# Swapping nanobody residues against a HIRAN domain-containing protein

The target is a HIRAN domain-containing protein from Microbacteriaceae.

Target sequence: MWPFKRRRAASSVPVGAVDLRGLESTRVRVKGTAHYVAQELRESMGGPVYVLRREPGNPHDGWALAVWWGEQRVGYVSAAKAAALSPLLDRVGDTFVVSGMGAYTNSTRLWVDLPKVPALRAFVGSRSVGGSSTF

Starting nanobody, numbered sequentially along its chain: EVQLVESGGGVVQPGGSLRLSCAASGSIFSLYYVAWYRQAPGKQRELVALITSNGKAYSADSVKGRFTISRVNAKDTVYLQMNSLRPEDTALYYCYMMDPETGFLNSYWGQGTLVTVSS

Backbone model:
Amino acid sequence: MWPFKRRRAASSVPVGAVDLRGLESTRVRVKGTAHYVAQELRESMGGPVYVLRREPGNPHDGWALAVWWGEQRVGYVSAAKAAALSPLLDRVGDTFVVSGMGAYTNSTRLWVDLPKVPALRAFVGSRSVGGSSTF
Amino acid sequence: EVQLVESGGGVVQPGGSLRLSCAASGSIFSLYYVAWYRQAPGKQRELVALITSNGKAYSADSVKGRFTISRVNAKDTVYLQMNSLRPEDTALYYCYMMDPETGFLNSYWGQGTLVTVSS
């Protein structure tokens, strides 16, 4: 047993988030970061953990899947990937934890690890084995 | 446990100044990004200013040129210097500290300090 771990976040973590980090994944670039990440911070934003948030009410794309780092929206999953993943994601939640990669010196690109469709489908199927519910 | 204590809020007239402080307990403060957020009644919480672990500072467009964030790692403290205050700056101001390595999973909020700007 490891004797000590880093302290956990106090109260800012979304309740009910679904952790996808254990699934087989593909690393993809976060889209639209220039719009959401201030120029002064372009080489300083992001890290190894992100939250994906479903935006079914998005006026431009009902499949939209926003990418958040801490309390900052930093961009979106591409429309093509969001269309492939969001219908499956909607069956298990609206907020998801994924791994990724942040910016660093000489790079402004942010990356997230998206589950591959077969892995996500299997994950969704395993969670619904307990039967259907009106909730 | 990491705890954040904000101070320096109060009542001030338009055009006045305040200096907010956020003191953290813990030796890992220098590794964290620190930000100030604010929330006015009936409005969504918004980012005001952010400072990275290596001292790079950002202020939101609504306060740029008036508010300046800074940090003193030897004191485990972040400051928000607020100049040329306006009635629309009235809000509860929160300190937010986040470990960039884990994002929201290792992040902390203060209790908030009230700033009221009224004539």

Every structure and every verdict on binding here comes from computation, with no experimental measurement behind it.

## Round 1: asparagine 54 to aspartate

What happens when the binder's Asn54, in CDR2, becomes a negatively charged aspartate?

Result: The modelled interaction is about as strong as before, so the starting design remains the reference. Neither side chain keeps a steady hold on the target, which may be why the charge matters little. The pose shifts, bringing the binder's Tyr108 against target Arg7.

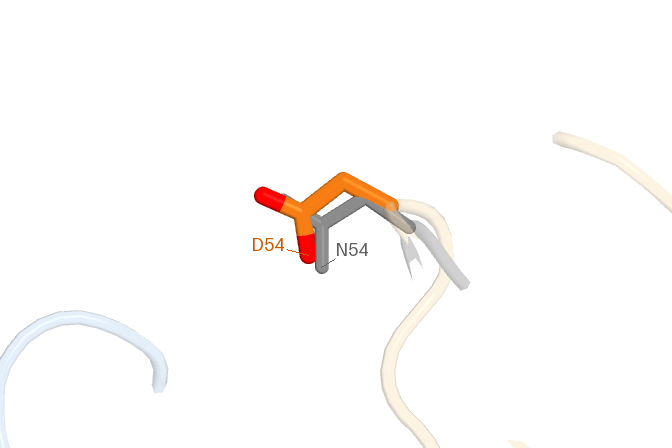
Asparagine 54 to aspartate, with the old side chain gray and the new one orange; target residues, blue in the close-ups, are too distant to be drawn here. Throughout, dashed lines are the polar contacts of just the one model drawn; some don't hold up in repeat predictions, and the text doesn't count them.

## Round 2: tyrosine 32 to glutamate, tyrosine 108 to glutamine

How does the binder fare with glutamate at 32 in CDR1 and glutamine at 108 in CDR3?

Result: It is expected to be a much weaker binder, and both swaps are dropped. The binder's Tyr32 has no steady target contact, and its Tyr108 only grazes target Ala10 and Ser12. The variant cannot be placed reliably, and such faint contacts do not explain the loss.

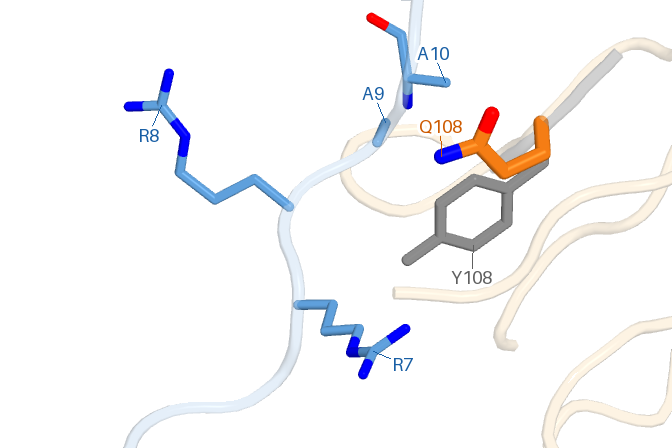
Tyrosine 108 to glutamine, laid onto the earlier pose near target Arg7, Arg8, Ala9 and Ala10.

## Round 3: tyrosine 33 to phenylalanine, asparagine 106 to histidine

What if the binder's Tyr33 in CDR1 loses its hydroxyl while Asn106 in CDR3 becomes histidine?

Result: The pair is expected to reduce affinity and is not kept. In the reference, Tyr33 rests against target Ser44 and Trp69 and hydrogen-bonds to the Ser44 backbone, while Asn106 just brushes target Arg6 and Arg8. Phenylalanine cannot make that side-chain bond. This is a plausible cost, but the variant's pose is uncertain and histidine may contribute.

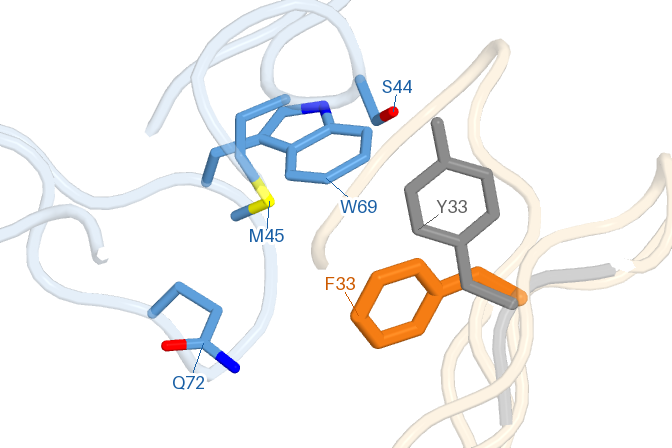
Tyrosine 33 to phenylalanine, with target Ser44, Met45, Trp69 and Gln72.

## Round 4: leucine 50 to proline, phenylalanine 104 to tryptophan

What comes of giving the binder proline at 50 in CDR2 and a larger ring at 104 in CDR3?

Result: The modelled interaction gets weaker, so the reference stands. Pro50 still meets target Leu41, as leucine does. Phe104 lies against target Val13, Pro14, Val51 and Val97. Trp104 leaves Val13 and Val97, reaches target Tyr50, Trp68, Trp69 and Gly70, and hydrogen-bonds to Glu71. Meanwhile, the binder's Tyr33 trades target Ser44 for a bond to Gln72. Either the bulkier ring or proline's backbone constraint could be responsible.

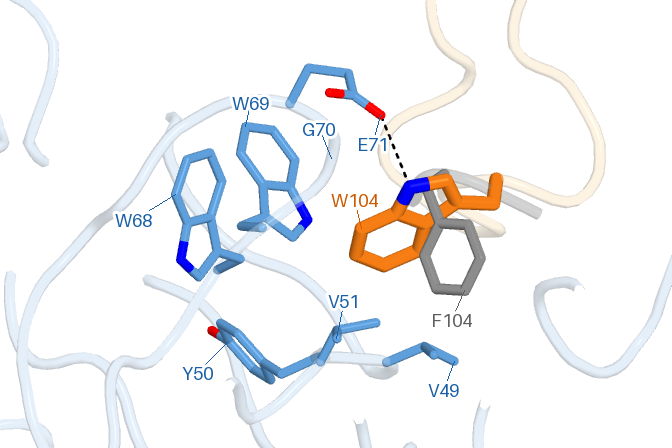
Phenylalanine 104 to tryptophan, with target residues including Tyr50, Val51, Trp69 and Glu71.

## Round 5: phenylalanine 104 to isoleucine

What does a branched aliphatic side chain do at the binder's position 104 in CDR3?

Result: This swap is expected to enhance affinity, and the variant becomes the reference. Ile104 retains target Pro14 and Val51 but gives up Val13 and Val97. As the pose shifts, the binder's Ile28 meets target Arg7, its Asp99 meets Arg8, and its Asn106 hydrogen-bonds to the Ala9 backbone. A compact hydrophobic group may suit this nonpolar patch while letting the rest of the binder settle more favorably.

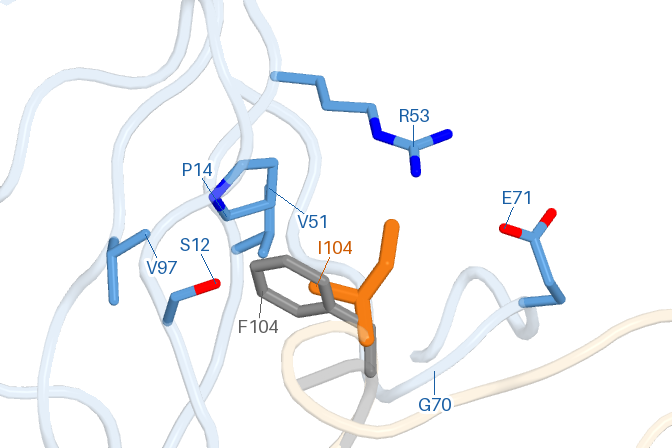
Phenylalanine 104 to isoleucine, with target residues including Pro14, Val51 and Val97.

## Round 6: tyrosine 96 to glycine

What follows when the binder's Tyr96, at the base of CDR3, loses its side chain?

Result: The swap is expected to hurt badly and is discarded. Tyr96 sits against target Glu71, and the glycine variant has no dependable pose. Glycine removes that contact surface and adds backbone flexibility, so it may also loosen the footing of the loop.

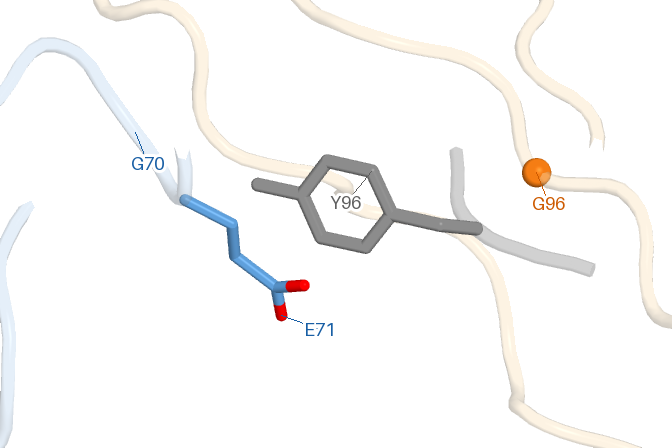
Tyrosine 96 to glycine, beside target Gly70 and Glu71.

## Round 7: glycine 103 to aspartate, leucine 105 to valine

How does the binder's CDR3 respond to aspartate at 103 together with valine at 105?

Result: The modelled interaction gets far weaker, and neither swap carries forward. Gly103 has no lasting target contact, whereas Leu105 nestles against target Ser11, Ser12 and Val49. The variant's placement is unreliable. Valine may lack the reach, or the loop may need a backbone shape that glycine allows.

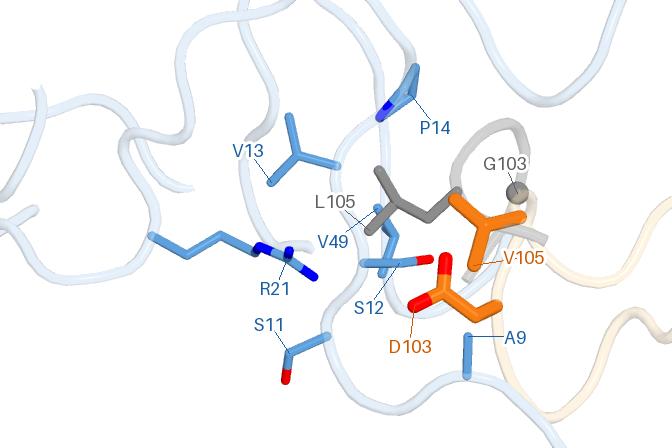
Leucine 105 to valine and glycine 103 to aspartate, with target residues including Ser11, Ser12 and Val49.

## Round 8: glutamate 101 to valine, asparagine 106 to isoleucine

What if two polar residues in the binder's CDR3, Glu101 and Asn106, become valine and isoleucine?

Result: A weaker binder is expected, leaving the reference in place. Glu101 lies against target Arg8, but Val101 only skims target Pro48 and Val49. Asn106 touches target Ser11 and hydrogen-bonds to the Ala9 and Ala10 backbone, while Ile106 merely rests on Ala10. The shifted pose also loses the binder's Asp99 salt bridge to target Arg8 and its Ile28 contact with Arg7. Nonpolar groups may be a poor match for this arginine-rich stretch, though the two swaps cannot be separated.

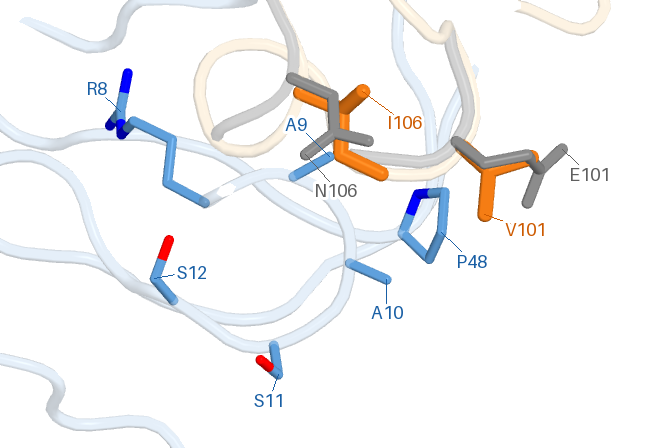
Asparagine 106 to isoleucine and glutamate 101 to valine, with target residues including Arg8, Ala9, Ala10 and Pro48.

## Round 9: proline 100 to glutamine

What is the effect of a flexible, polar glutamine at the binder's position 100 in CDR3?

Result: It is expected to reduce affinity and is set aside. Both side chains touch target Trp69, but the pose moves. The binder gains contacts with target Ala9 and Ser12, while its Ile28, Tyr33 and Lys56 lose their links to target Arg7, Ser44 and Glu40, respectively. Proline's rigid ring probably helps shape the loop as well as stacking on the tryptophan.

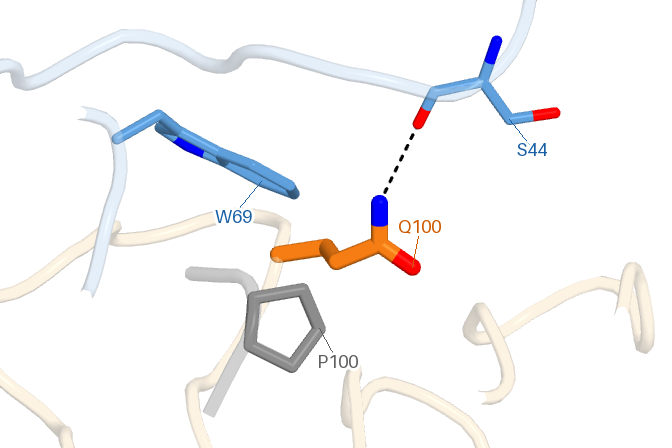
Proline 100 to glutamine, with target Ser44 and Trp69.

## Round 10: leucine 105 to glycine

What happens when the binder's Leu105 in CDR3 is cut back to glycine?

Result: The modelled interaction weakens, so leucine stays. Its contacts with target Ser11, Ser12 and Val49 disappear. In the shifted pose, the binder's Ile104 picks up target Val49 and Val97, but its Asp99 and Asn106 lose contacts with target Arg8, Ala9 and Ala10. Leucine's nonpolar bulk appears useful here, which also fits the valine variant of round 7.

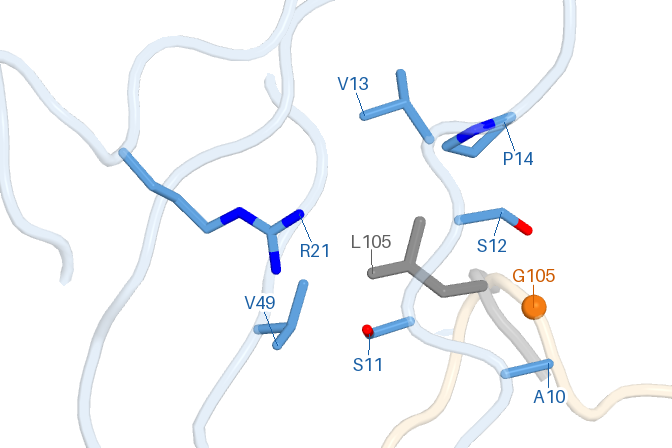
Leucine 105 to glycine, with target residues including Ser11, Ser12 and Val49.

## Round 11: methionine 98 to tyrosine, tyrosine 108 to valine

How does the binder do with tyrosine at 98 and valine at 108, both in CDR3?

Result: The combination is expected to cut affinity sharply and is dropped. The binder's Met98 fits against target Trp69 and Gly70, while its Tyr108 hardly reaches target Ala9. No trustworthy pose emerges for the variant. A stiff ring might crowd the space that pliable methionine fills, but Tyr108 is also replaced in round 2, another large predicted loss.

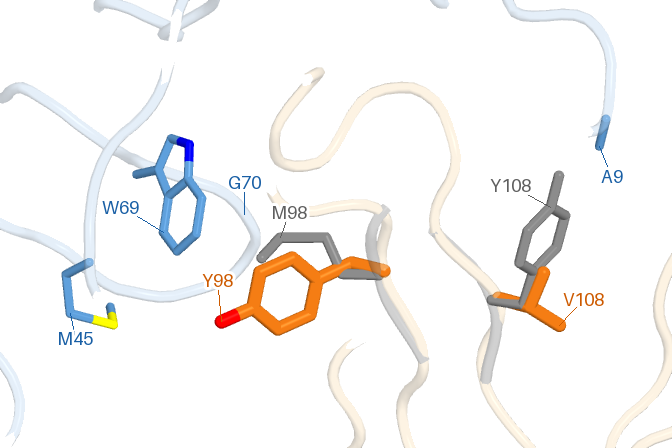
Methionine 98 to tyrosine and tyrosine 108 to valine, laid onto the earlier pose with target Ala9, Met45, Trp69 and Gly70.

## Round 12: serine 27 to aspartate

What does a negative charge do at the binder's position 27 in CDR1?

Result: Predicted affinity is essentially unchanged, and the reference stays. Neither residue engages the target steadily. The binder's Ile28 leaves target Arg7, and its Asn106 loses the bonds to target Ala9 and Ala10, suggesting that these contacts are dispensable.

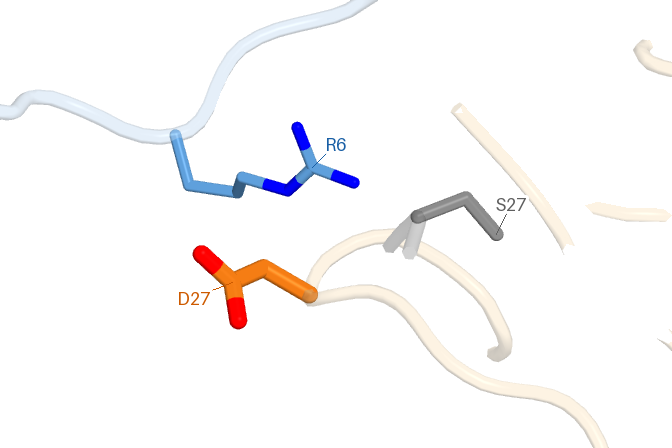
Serine 27 to aspartate near target Arg6, with the old binder laid onto the new pose.

## Round 13: tyrosine 33 to arginine, tyrosine 96 to phenylalanine

What if the binder takes arginine at 33 in CDR1 and phenylalanine at 96 in CDR3?

Result: A far weaker binder is expected, so both tyrosines remain. In the reference, Tyr33 engages target Ser44 and Trp69, and Tyr96 meets target Glu71. The variant's pose is too uncertain to read. Arginine exchanges an aromatic ring for a flexible, charged chain, and phenylalanine removes a hydroxyl near an acidic residue. Either could matter.

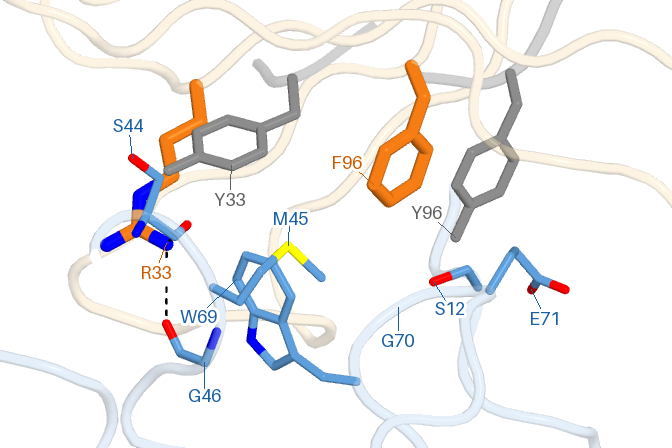
Tyrosine 33 to arginine and tyrosine 96 to phenylalanine, with target residues including Ser44, Trp69 and Glu71.

## Round 14: tyrosine 32 to asparagine

How does a small polar side chain fare at the binder's position 32 in CDR1?

Result: The swap is expected to hurt and is not kept. Tyr32 only grazes target Ala9, and Asn32 makes no steady contact. However, the pose shifts, taking the binder's Tyr33 off target Ser44 and its Ile28 off Arg7. The ring at 32 may act indirectly by supporting CDR1.

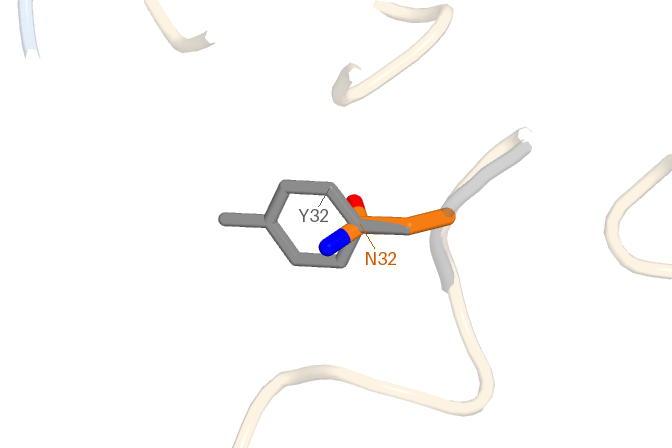
Tyrosine 32 to asparagine, with the old binder laid onto the new pose and no target residue near enough to draw.

## Round 15: glycine 26 to proline

What comes of stiffening the binder's CDR1 with proline at 26?

Result: The modelled interaction holds roughly level, and the reference is retained. Neither residue has a stable target contact, so the position may be fairly permissive. Elsewhere, the binder's Leu47 gains target Gln72, while its Asp99 and Asn106 lose contacts with target Arg8, Ala9 and Ala10.

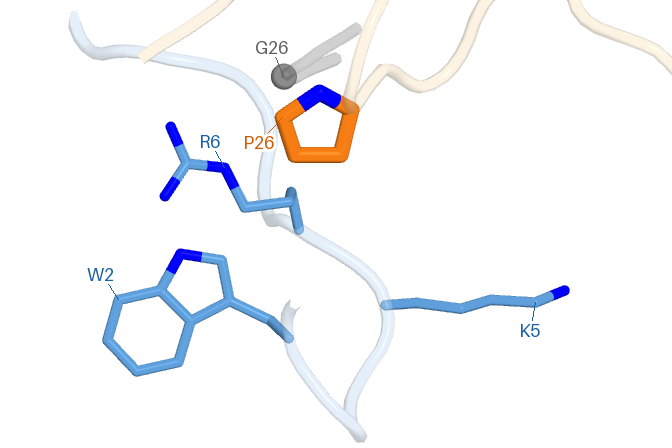
Glycine 26 to proline, near target Trp2, Lys5 and Arg6.

## Round 16: tyrosine 32 to phenylalanine

What happens when the binder's Tyr32 in CDR1 keeps its ring but loses its hydroxyl?

Result: The swap is expected neither to help nor to hurt appreciably, so the reference stands. The faint touch on target Ala9 disappears. In the shifted pose, the binder's Leu105 gains target Val97, its Ile28 leaves Arg7, and its Asp99 loses the salt bridge to Arg8. Set beside the asparagine and glutamate variants, this suggests the ring matters more than the hydroxyl.

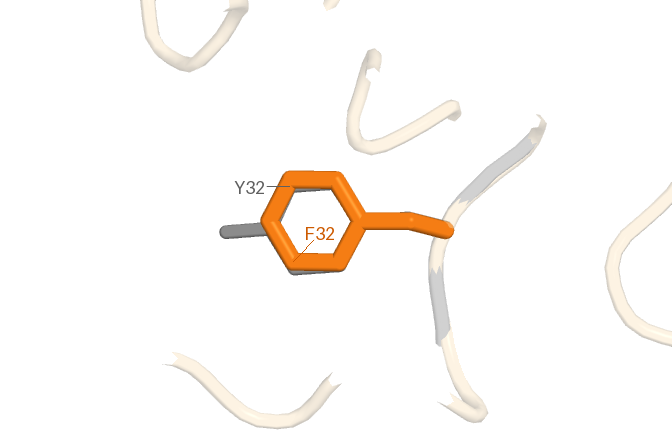
Tyrosine 32 to phenylalanine, with the old binder laid onto the new pose and no target residue within drawing range.

## Round 17: tyrosine 58 to phenylalanine, glycine 103 to tyrosine

How does the binder respond to phenylalanine at 58 in CDR2 and tyrosine at 103 in CDR3?

Result: The modelled interaction gets much weaker, and both swaps are discarded. The binder's Tyr58 lies against target Ala38, Glu40 and Leu41, while its Gly103 has no steady contact. The variant cannot be positioned with confidence. As in round 7, replacing glycine may distort CDR3, although losing the Tyr58 hydroxyl could also contribute.

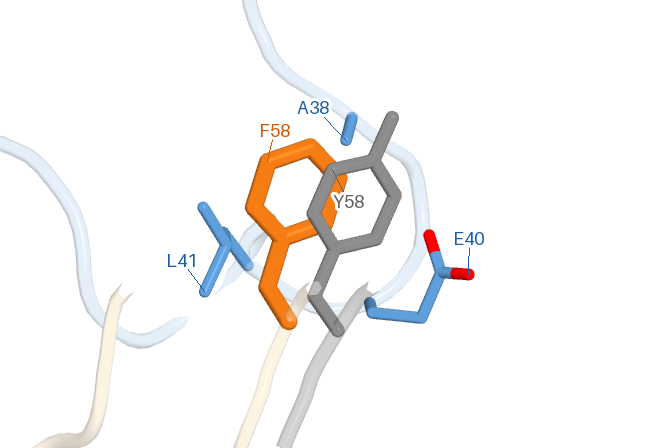
Tyrosine 58 to phenylalanine, with target Ala38, Glu40 and Leu41.

## Round 18: asparagine 54 to aspartate, threonine 102 to leucine

What if the binder takes aspartate at 54 in CDR2 along with leucine at 102 in CDR3?

Result: The variant is expected to be a stronger binder and becomes the reference, carrying both swaps. Position 54 still makes no steady contact. Thr102 brushes target Val49, and Leu102 lightly touches Arg8 and Ser11 as well. The binder's Leu47 gains target Gln72, while its Asn106 leaves Ser11. Since aspartate alone changes little in round 1, leucine is the likelier contributor, but it is never tested alone and its light contacts do not fully explain the gain.

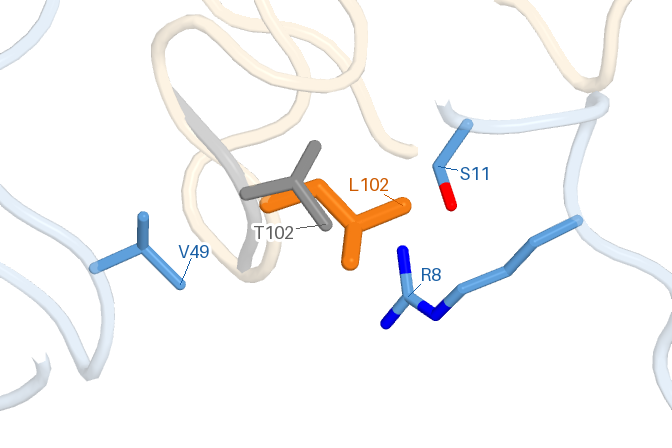
Threonine 102 to leucine, with target Arg8, Ser11 and Val49.

## The design with Asp54, Leu102 and Ile104

The best design overall carries phenylalanine 104 to isoleucine, asparagine 54 to aspartate and threonine 102 to leucine. It is expected to be a much stronger binder than the start, and its interface is predicted with confidence.

Final sequence: EVQLVESGGGVVQPGGSLRLSCAASGSIFSLYYVAWYRQAPGKQRELVALITSDGKAYSADSVKGRFTISRVNAKDTVYLQMNSLRPEDTALYYCYMMDPELGILNSYWGQGTLVTVSS

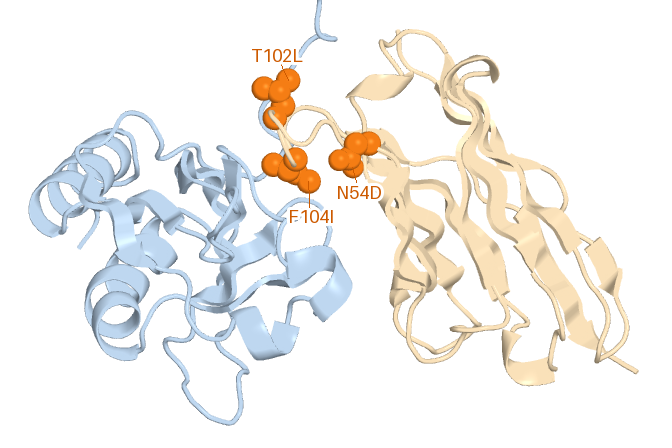
The whole final complex, with the target pale blue, the binder pale orange and the side chains that differ from the start as orange spheres.

## What does this target want from a binder?

The predictions favor hydrophobic CDR3 side chains of the right size. The binder's Ile104 suits target Pro14 and Val51. Its Leu105 covers target Val13, Val49 and Val97 in the final model and forms a backbone hydrogen bond with Ser12. Leucine at 102 is favored in combination with Asp54.

Around target Trp69 and Glu71, the predictions favor a rigid Pro100 and a full side chain at 96, where tyrosine serves. The binder's Met98, Tyr33 and Tyr58 also look worth keeping, the last against target Ala38, Glu40 and Leu41, though these are only changed in pairs. Untested framework residues add polar links: the binder's Tyr37 bonds to target Glu71 and Gln72, its Arg45 pairs with Glu71, and its Lys64 pairs with Glu40.

Toward target Arg8, Ala9 and Ala10, the final model uses the binder's acidic Asp99 and Glu101 and its polar Asn106. Several of these contacts come and go at little predicted cost, so they seem secondary.

The predictions argue against stripping the side chain at 96 or 105, replacing Pro100 with glutamine, removing the aromatic ring at 32, or making 101 and 106 nonpolar together. Replacing Gly103 or Tyr108, or putting tryptophan at 104, also looks risky, on the evidence of paired swaps alone. Binder positions 26, 27 and 54 tolerate the swaps tried there with little predicted change.